# A nanobody interface on a Myxococcales glutaredoxin

The surface that this nanobody covered on its target, a glutaredoxin from Myxococcales, combined loops with neighbouring helices and mixed aromatic, aliphatic and polar side chains.

Target sequence: MSASIVVYRTRFCPYCIRANFLLKGKGVPFEEIDVSGDLERRAWLREATGQHTVPQIFINDRSIGGYSELSALDRSGQLDRLLAEEPQR

Starting nanobody sequence: EVQLVESGGGLVQPGGSLTLSCAASGFTSSIDMTAWYRQAPGKKRELVAGIDNEGLIIRMDSVKGRFTISRDNAKNSVYLQMNSLRAEDTAVYYCAALIRSPDDPFDYRVYWGQGTLVTVSS

Predicted starting complex, target first:
């Protein structure tokens, strides 16, 4: 049982690439959703997060924000703790 | 007239080394990331390594410790030093310049070079 991770991204976004590599380095499974040309999902992301940028990262259905926020959690060790939590049902 | 020119490909024995270079010209916007991709026959093109305008480096796990990416701003060039080459590294290597689209904050434009072939022959 691992944390539920979803990354909303576009194909060639450099920060999305960085987020992908950071999460791969953790050795955990995660889902990526390409929102290129998907106006409905982009609108949902703005409503759900208050931001109109990618990447947008959700862990256990919580908005973490983008790469800067993910990286900060990693540097502080909080990401490892969050990834060790089991998803709520 | 933007242009990316790759060079340095060729035939090399397993365990050998090659240096690929990518010279950029004609770009009027700053490049957000320069990256090397590769495509082996029958496979999808995959990211190998990239370096952004702040010097942050990304490498795929399978090349970590073997490939090094670097940039020479004076020559508008990015280099991929490939050491300890293996048969599975055989591919066409493409230089890519990623530039943020001015019209869509969710999107980047990608400019590709023509590619340079690397063959690792046992």
């Amino acid at each position: 049982m691992s944390a539920s991770i979803v990354v909303y991204r576009t194909r060639f976004c450099p920060y999305c690439i960085r987020a992908n590599f950071l999460l791969k380095g953790k050795g955990v499974p995660f889902e990526e959703i390409d929102v290129s040309g998907d106006l409905e999902r982009r609108a949902w992301l703005r409503e759900a997060t208050g931001q109109h940028t990618v990447p947008q990262i959700f862990i256990n259905d919580r908005s973490i924000g983008g790469y800067s926020e993910l990286s900060a959690l990693d540097r502080s060790g909080q990401l490892d703790r969050l990834l060790a939590e089991e998803p709520q049902r | 007239e933007v242009q990316l020119v790759e060079s340095g490909g060729g035939l090399v024995q397993p365990g050998g080394s090659l240096t690929l270079s990518c010279a950029a010209s004609g770009f009027t916007s700053s490049i957000d990331m320069t990256a090397w991709y590769r495509q082996a026959p029958g496979k999808k093109r995959e990211l190998v390594a990239g370096i952004d305008n702040e010097g942050l480096i990304i490498r795929m796990d399978s090349v970590k410790g073997r490939f090094t990416i670097s940039r020479d701003n004076a020559k508008n060039s990015v280099y991929l030093q490939m050491n300890s080459l293996r048969a599975e590294d055989t591919a066409v290597y493409y230089c890519a310049a990623l530039i943020r689209s001015p019209d869509d904050p969710f999107d980047y434009r990608v400019y590709w070079g023509q590619g340079t072939l690397v063959t690792v022959s046992s």

The target's loops supplied Thr10 to Cys13, Ser36, Gly37 and His52 to Val54, while its helices supplied Pro14, Tyr15, Ile17, Arg18, Phe21, Arg42 and Tyr67. Numbering is sequential along each chain and follows no antibody scheme.

Each candidate carried one change in the nanobody and was compared with the template, the best design up to that point. Nothing was measured in a laboratory: structures and outcomes alike were computed.

## CDR2 and CDR3 of the nanobody

The first template was the starting design, which could not be placed reliably on the target, so its contacts were unknown.

Our calculations indicated that R59W, in CDR2, disfavored complex formation. A bulky aromatic ring replaced a flexible, positively charged side chain, but the candidate's position on the target was also uncertain, and no contact explained the loss.

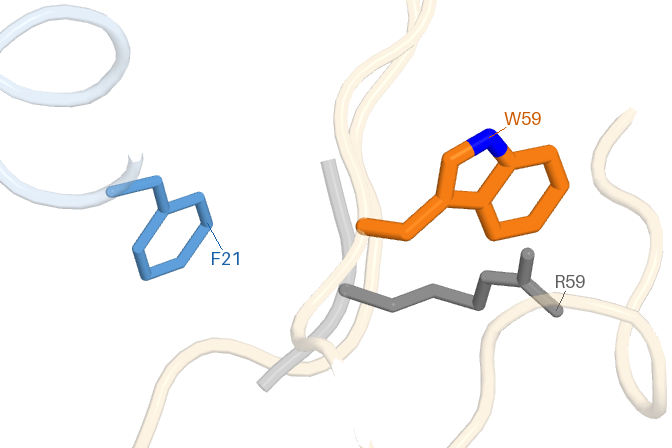
R59W is shown with target Phe21, with the old side chain in gray, the new one in orange and the target in blue. Dashes in these pictures mark polar contacts in a single prediction; the text follows the consensus of the predictions, so the two can differ.

Under D107Y, in CDR3, predicted affinity held about steady. The new tyrosine rested against target Ser36 and formed a hydrogen bond to the backbone of target Gly37. These plausible contacts brought no clear advantage, and the template kept Asp107.

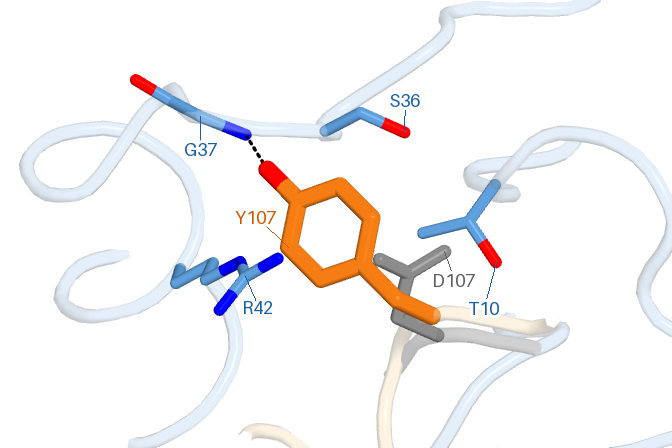
D107Y is shown with target Thr10, Ser36, Gly37 and Arg42.

Modelled binding after I58R deteriorated. This CDR2 change put a charge in place of a branched hydrocarbon. The position may have needed a nonpolar side chain, although neither design gave a structure reliable enough to show it.

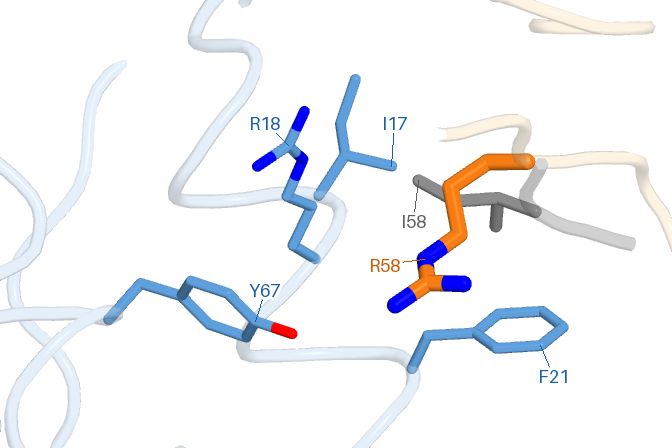
I58R is shown with target Ile17, Arg18, Phe21 and Tyr67.

Grafting V110F onto the template loosened its predicted grip on the target. No dependable contacts emerged. Phenylalanine is much larger than valine, so one possible reading was that this CDR3 position had little room to spare.

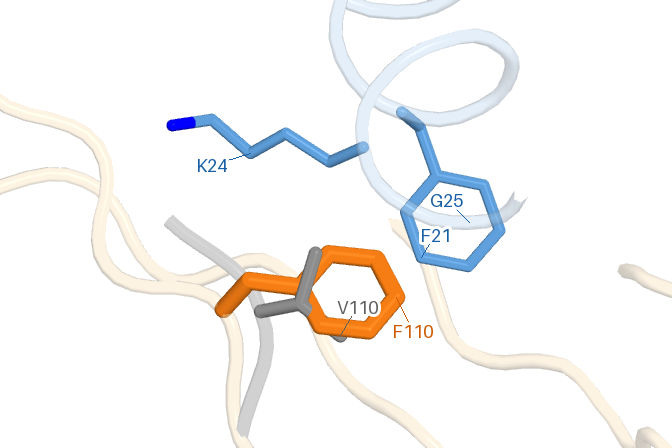
V110F is shown with target Phe21, Lys24 and Gly25, with the old binder laid onto the new pose.

With Y108L, also in CDR3, the complex was expected to be less stable. Leucine kept some hydrophobic character but gave up the flat ring and hydroxyl of tyrosine. The binding geometry stayed unresolved, leaving open which feature mattered.

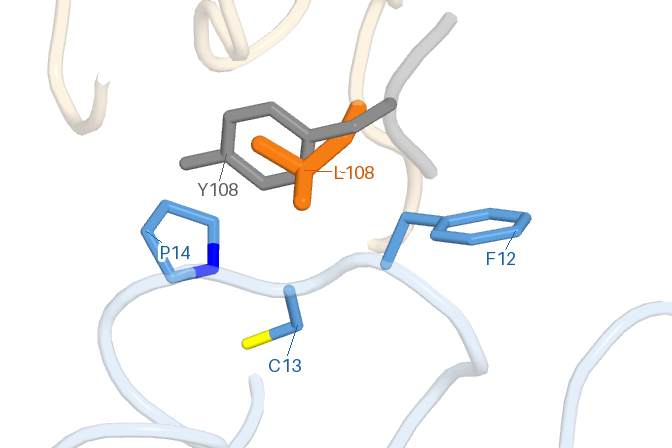
Y108L is shown with target Phe12, Cys13 and Pro14.

The calculations indicated that D107H was roughly neutral toward complex formation. The histidine made no consistent contact with the target. Since aspartate, tyrosine and histidine fared alike, nanobody position 107 appeared to contribute little in this template.

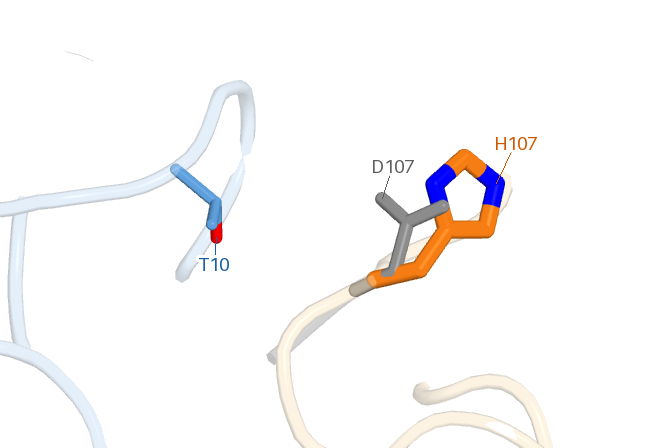
D107H is shown with target Thr10.

Under Y108K, computed affinity went down. Lysine replaced the aromatic ring with a flexible, positively charged chain, and the candidate found no well-defined position on the target. As with leucine, the result suggested that tyrosine supplied something useful.

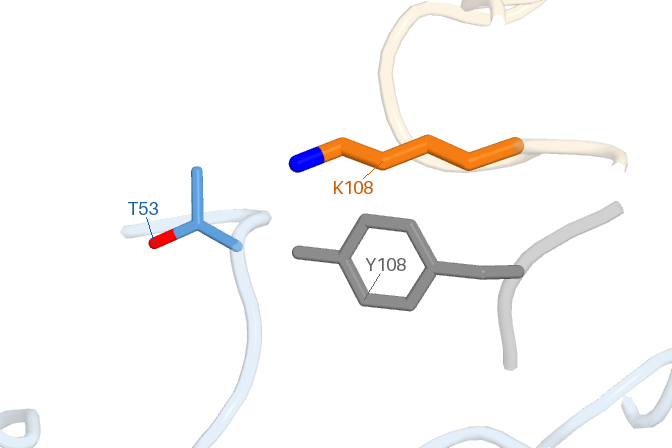
Y108K is shown with target Thr53, with the old binder laid onto the new pose.

Predicted binding after R59L remained comparable, again without trustworthy contacts. Because leucine also removed the charge at nanobody position 59, the earlier loss with tryptophan more likely reflected its size or shape. The starting design remained the template.

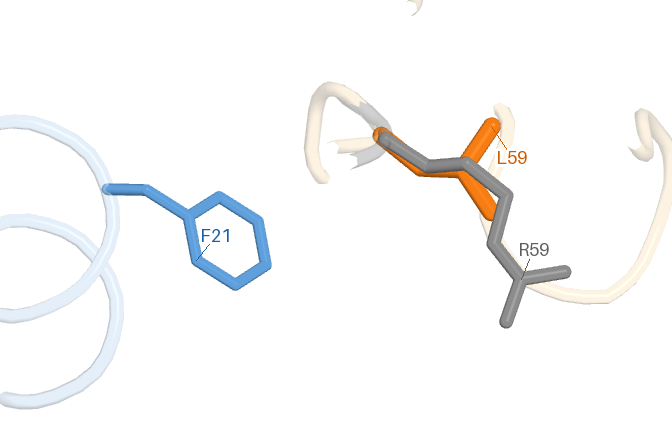
R59L is shown with target Phe21.

## CDR3 and the target's loops

Introducing F106L into the template improved its predicted grip. Whereas nanobody Phe106 had no assignable contacts, Leu106 nestled against target Arg42, Thr53 and Val54, and its backbone formed a hydrogen bond with target Thr10. A smaller, branched side chain may have fitted the nonpolar parts of these residues better than a rigid ring, letting the main chain approach its partner. This candidate became the template.

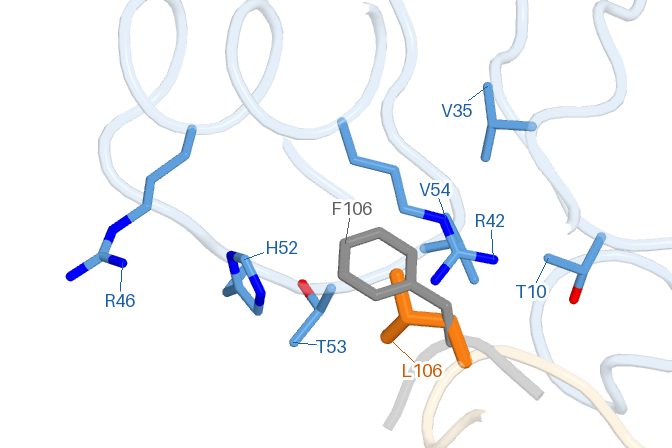
F106L is shown with target residues including Thr10, Arg42, Thr53 and Val54.

With Y108R, the complex was expected to be far less stable. In the new template, nanobody Tyr108 lay against target Phe12, Cys13 and Pro14, whereas the arginine candidate could no longer be placed with confidence. That largely nonpolar patch probably suited an aromatic face much better than a long, positively charged side chain.

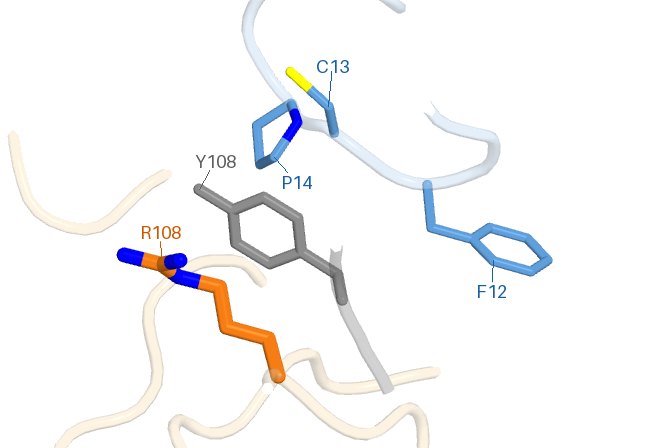
Y108R is shown with target Phe12, Cys13 and Pro14, with the variant laid onto the earlier design's pose.

Our calculations indicated that Y108E was about neutral toward complex formation. Glutamate kept the contacts with target Phe12 and Cys13, lost Pro14 and added a hydrogen bond to Thr10.

The nanobody also shifted. Its Asp32 gained contact with target Pro14 and a salt bridge to target Arg18, while its Met33 moved from target Pro14 to Ile17. Its Ile58 and Met60 lost contact with target Arg18 and Phe21, respectively. The gains apparently offset the losses, showing how a neutral outcome can conceal a rearranged interface. The template kept Tyr108.

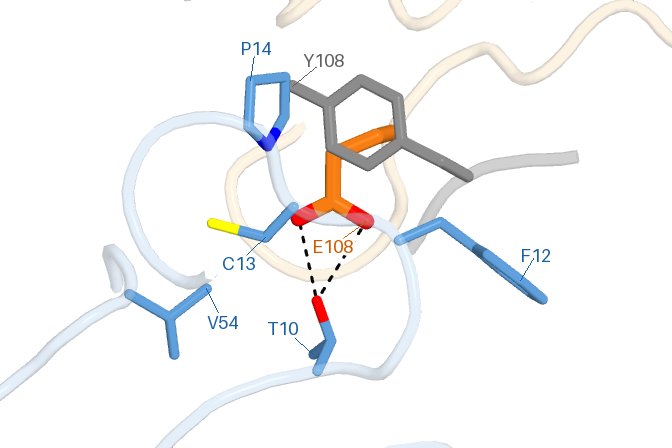
Y108E is shown with target Thr10, Phe12, Cys13, Pro14 and Val54.

## The target surface from Phe12 to Phe21

Under I58L, predicted affinity was little altered. Leucine touched target Ile17, Arg18 and Phe21, just as isoleucine had. This helical face seemed to accept either hydrocarbon shape, while its nonpolar groups and positive charge offered a possible reason for the earlier loss with arginine. Nanobody Ile58 was retained.

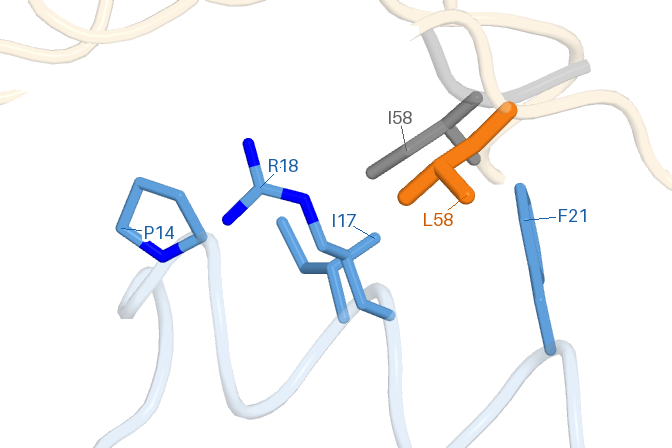
I58L is shown with target Pro14, Ile17, Arg18 and Phe21.

Computed binding after Y108V deteriorated. The tyrosine's contacts with target Phe12, Cys13 and Pro14 gave way to an uncertain placement. Valine was probably too short to cover the patch, and it could not form the side-chain hydrogen bonds open to glutamate. Together with the leucine result, this suggested that hydrophobicity alone was insufficient here.

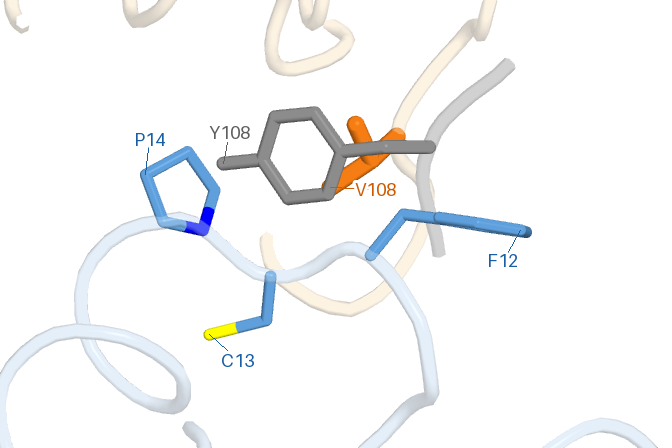
Y108V is shown with target Phe12, Cys13 and Pro14.

Grafting V110A onto the template tightened its modelled grip. Both valine and alanine touched target Phe12, so the contacts alone did not explain the gain. A lone methyl group may have let CDR3 settle more comfortably beside that ring, consistent with the earlier loss with bulky phenylalanine. The template now carried F106L and V110A.

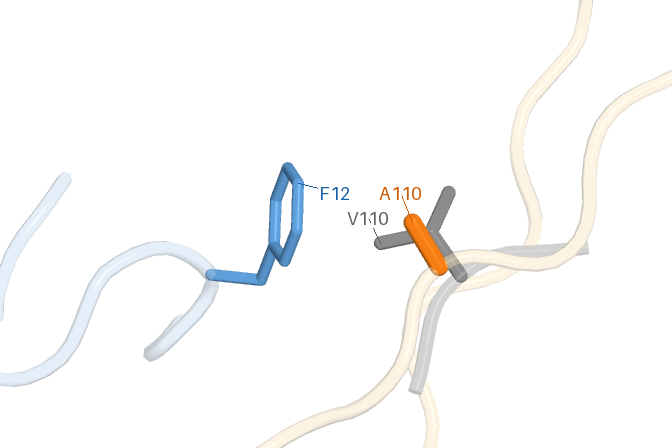
V110A is shown with target Phe12.

## CDR2 and CDR1 against the target's helix

With L56F, in CDR2, the complex was expected to be more stable. Like the leucine before it, phenylalanine lay against target Arg18, and nanobody Glu54 gained a hydrogen bond to target Tyr15. An aromatic face can attract the charged end of arginine through a cation–π interaction, so that attraction, the new hydrogen bond or both may have helped. L56F was carried into the template.

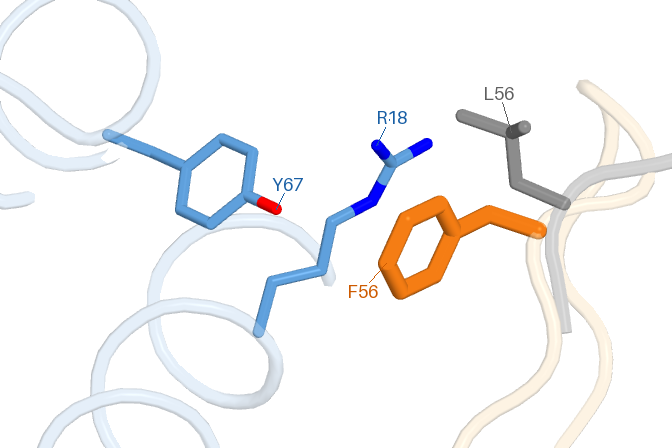
L56F is shown with target Arg18 and Tyr67.

The calculations indicated that M33I, in CDR1, strongly disfavored complex formation. Nanobody Met33 had reached target Pro14 and Ile17, but with isoleucine no reliable binding geometry remained. Both residues are hydrophobic, which pointed to shape as the likely cause: methionine is long and flexible, whereas isoleucine branches close to the backbone. The template kept Met33.

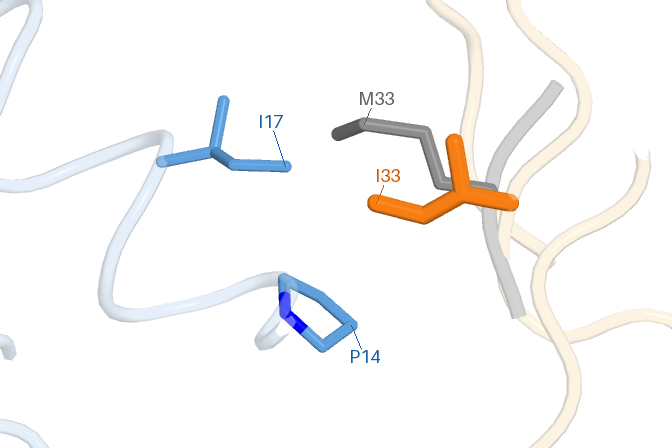
M33I is shown with target Pro14 and Ile17.

## The whole interface

The best design of the series combined L56F, F106L and V110A. Its predicted binding was far better than that of the starting design, although confidence in the modelled interface was only moderate.

Final nanobody sequence: EVQLVESGGGLVQPGGSLTLSCAASGFTSSIDMTAWYRQAPGKKRELVAGIDNEGFIIRMDSVKGRFTISRDNAKNSVYLQMNSLRAEDTAVYYCAALIRSPDDPLDYRAYWGQGTLVTVSS

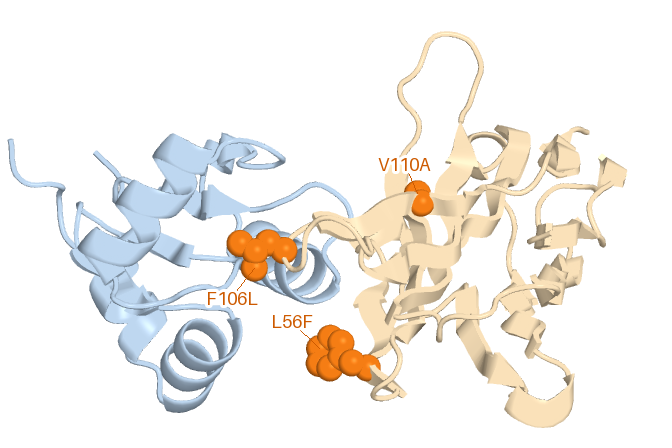
The whole final complex is shown with the target in pale blue, the binder in pale orange and the side chains that differ from the start as orange spheres.

On the loop side of the site, the predictions favored closely matched shapes in CDR3. Leucine was preferred to phenylalanine at position 106, where it met target Arg42, Thr53 and Val54 and bonded through its backbone to target Thr10. Tyrosine at 108 covered target Phe12, Cys13 and Pro14, and of the replacements tried only glutamate matched it, in a shifted complex. A small side chain suited 110, where alanine joined nanobody Leu98 and framework Trp112 around target Phe12.

Along the helix, the predictions favored a flexible methionine at 33 against target Pro14 and Ile17, an aromatic ring at 56 against target Arg18, and isoleucine or leucine at 58 against target Phe21. Nanobody framework Leu47 extended this nonpolar contact over target Ile17 and Phe21.

Acidic nanobody residues complemented the target's arginines, with Asp52 and Glu54 forming salt bridges to target Arg18, and Asp104 to target Arg42. These three were never varied, nor were nanobody Leu47, Leu98 and Trp112, so their roles rested on the modelled structure alone. Nanobody Asp107 formed a hydrogen bond to target Ser36, although it had been replaceable in the starting design.

The predictions argued against positive charge at nanobody positions 58 and 108, leucine or valine at 108, tryptophan at 59, phenylalanine at 110 and isoleucine at 33. Overall, they favored nonpolar and aromatic side chains fitted to each patch in size and shape.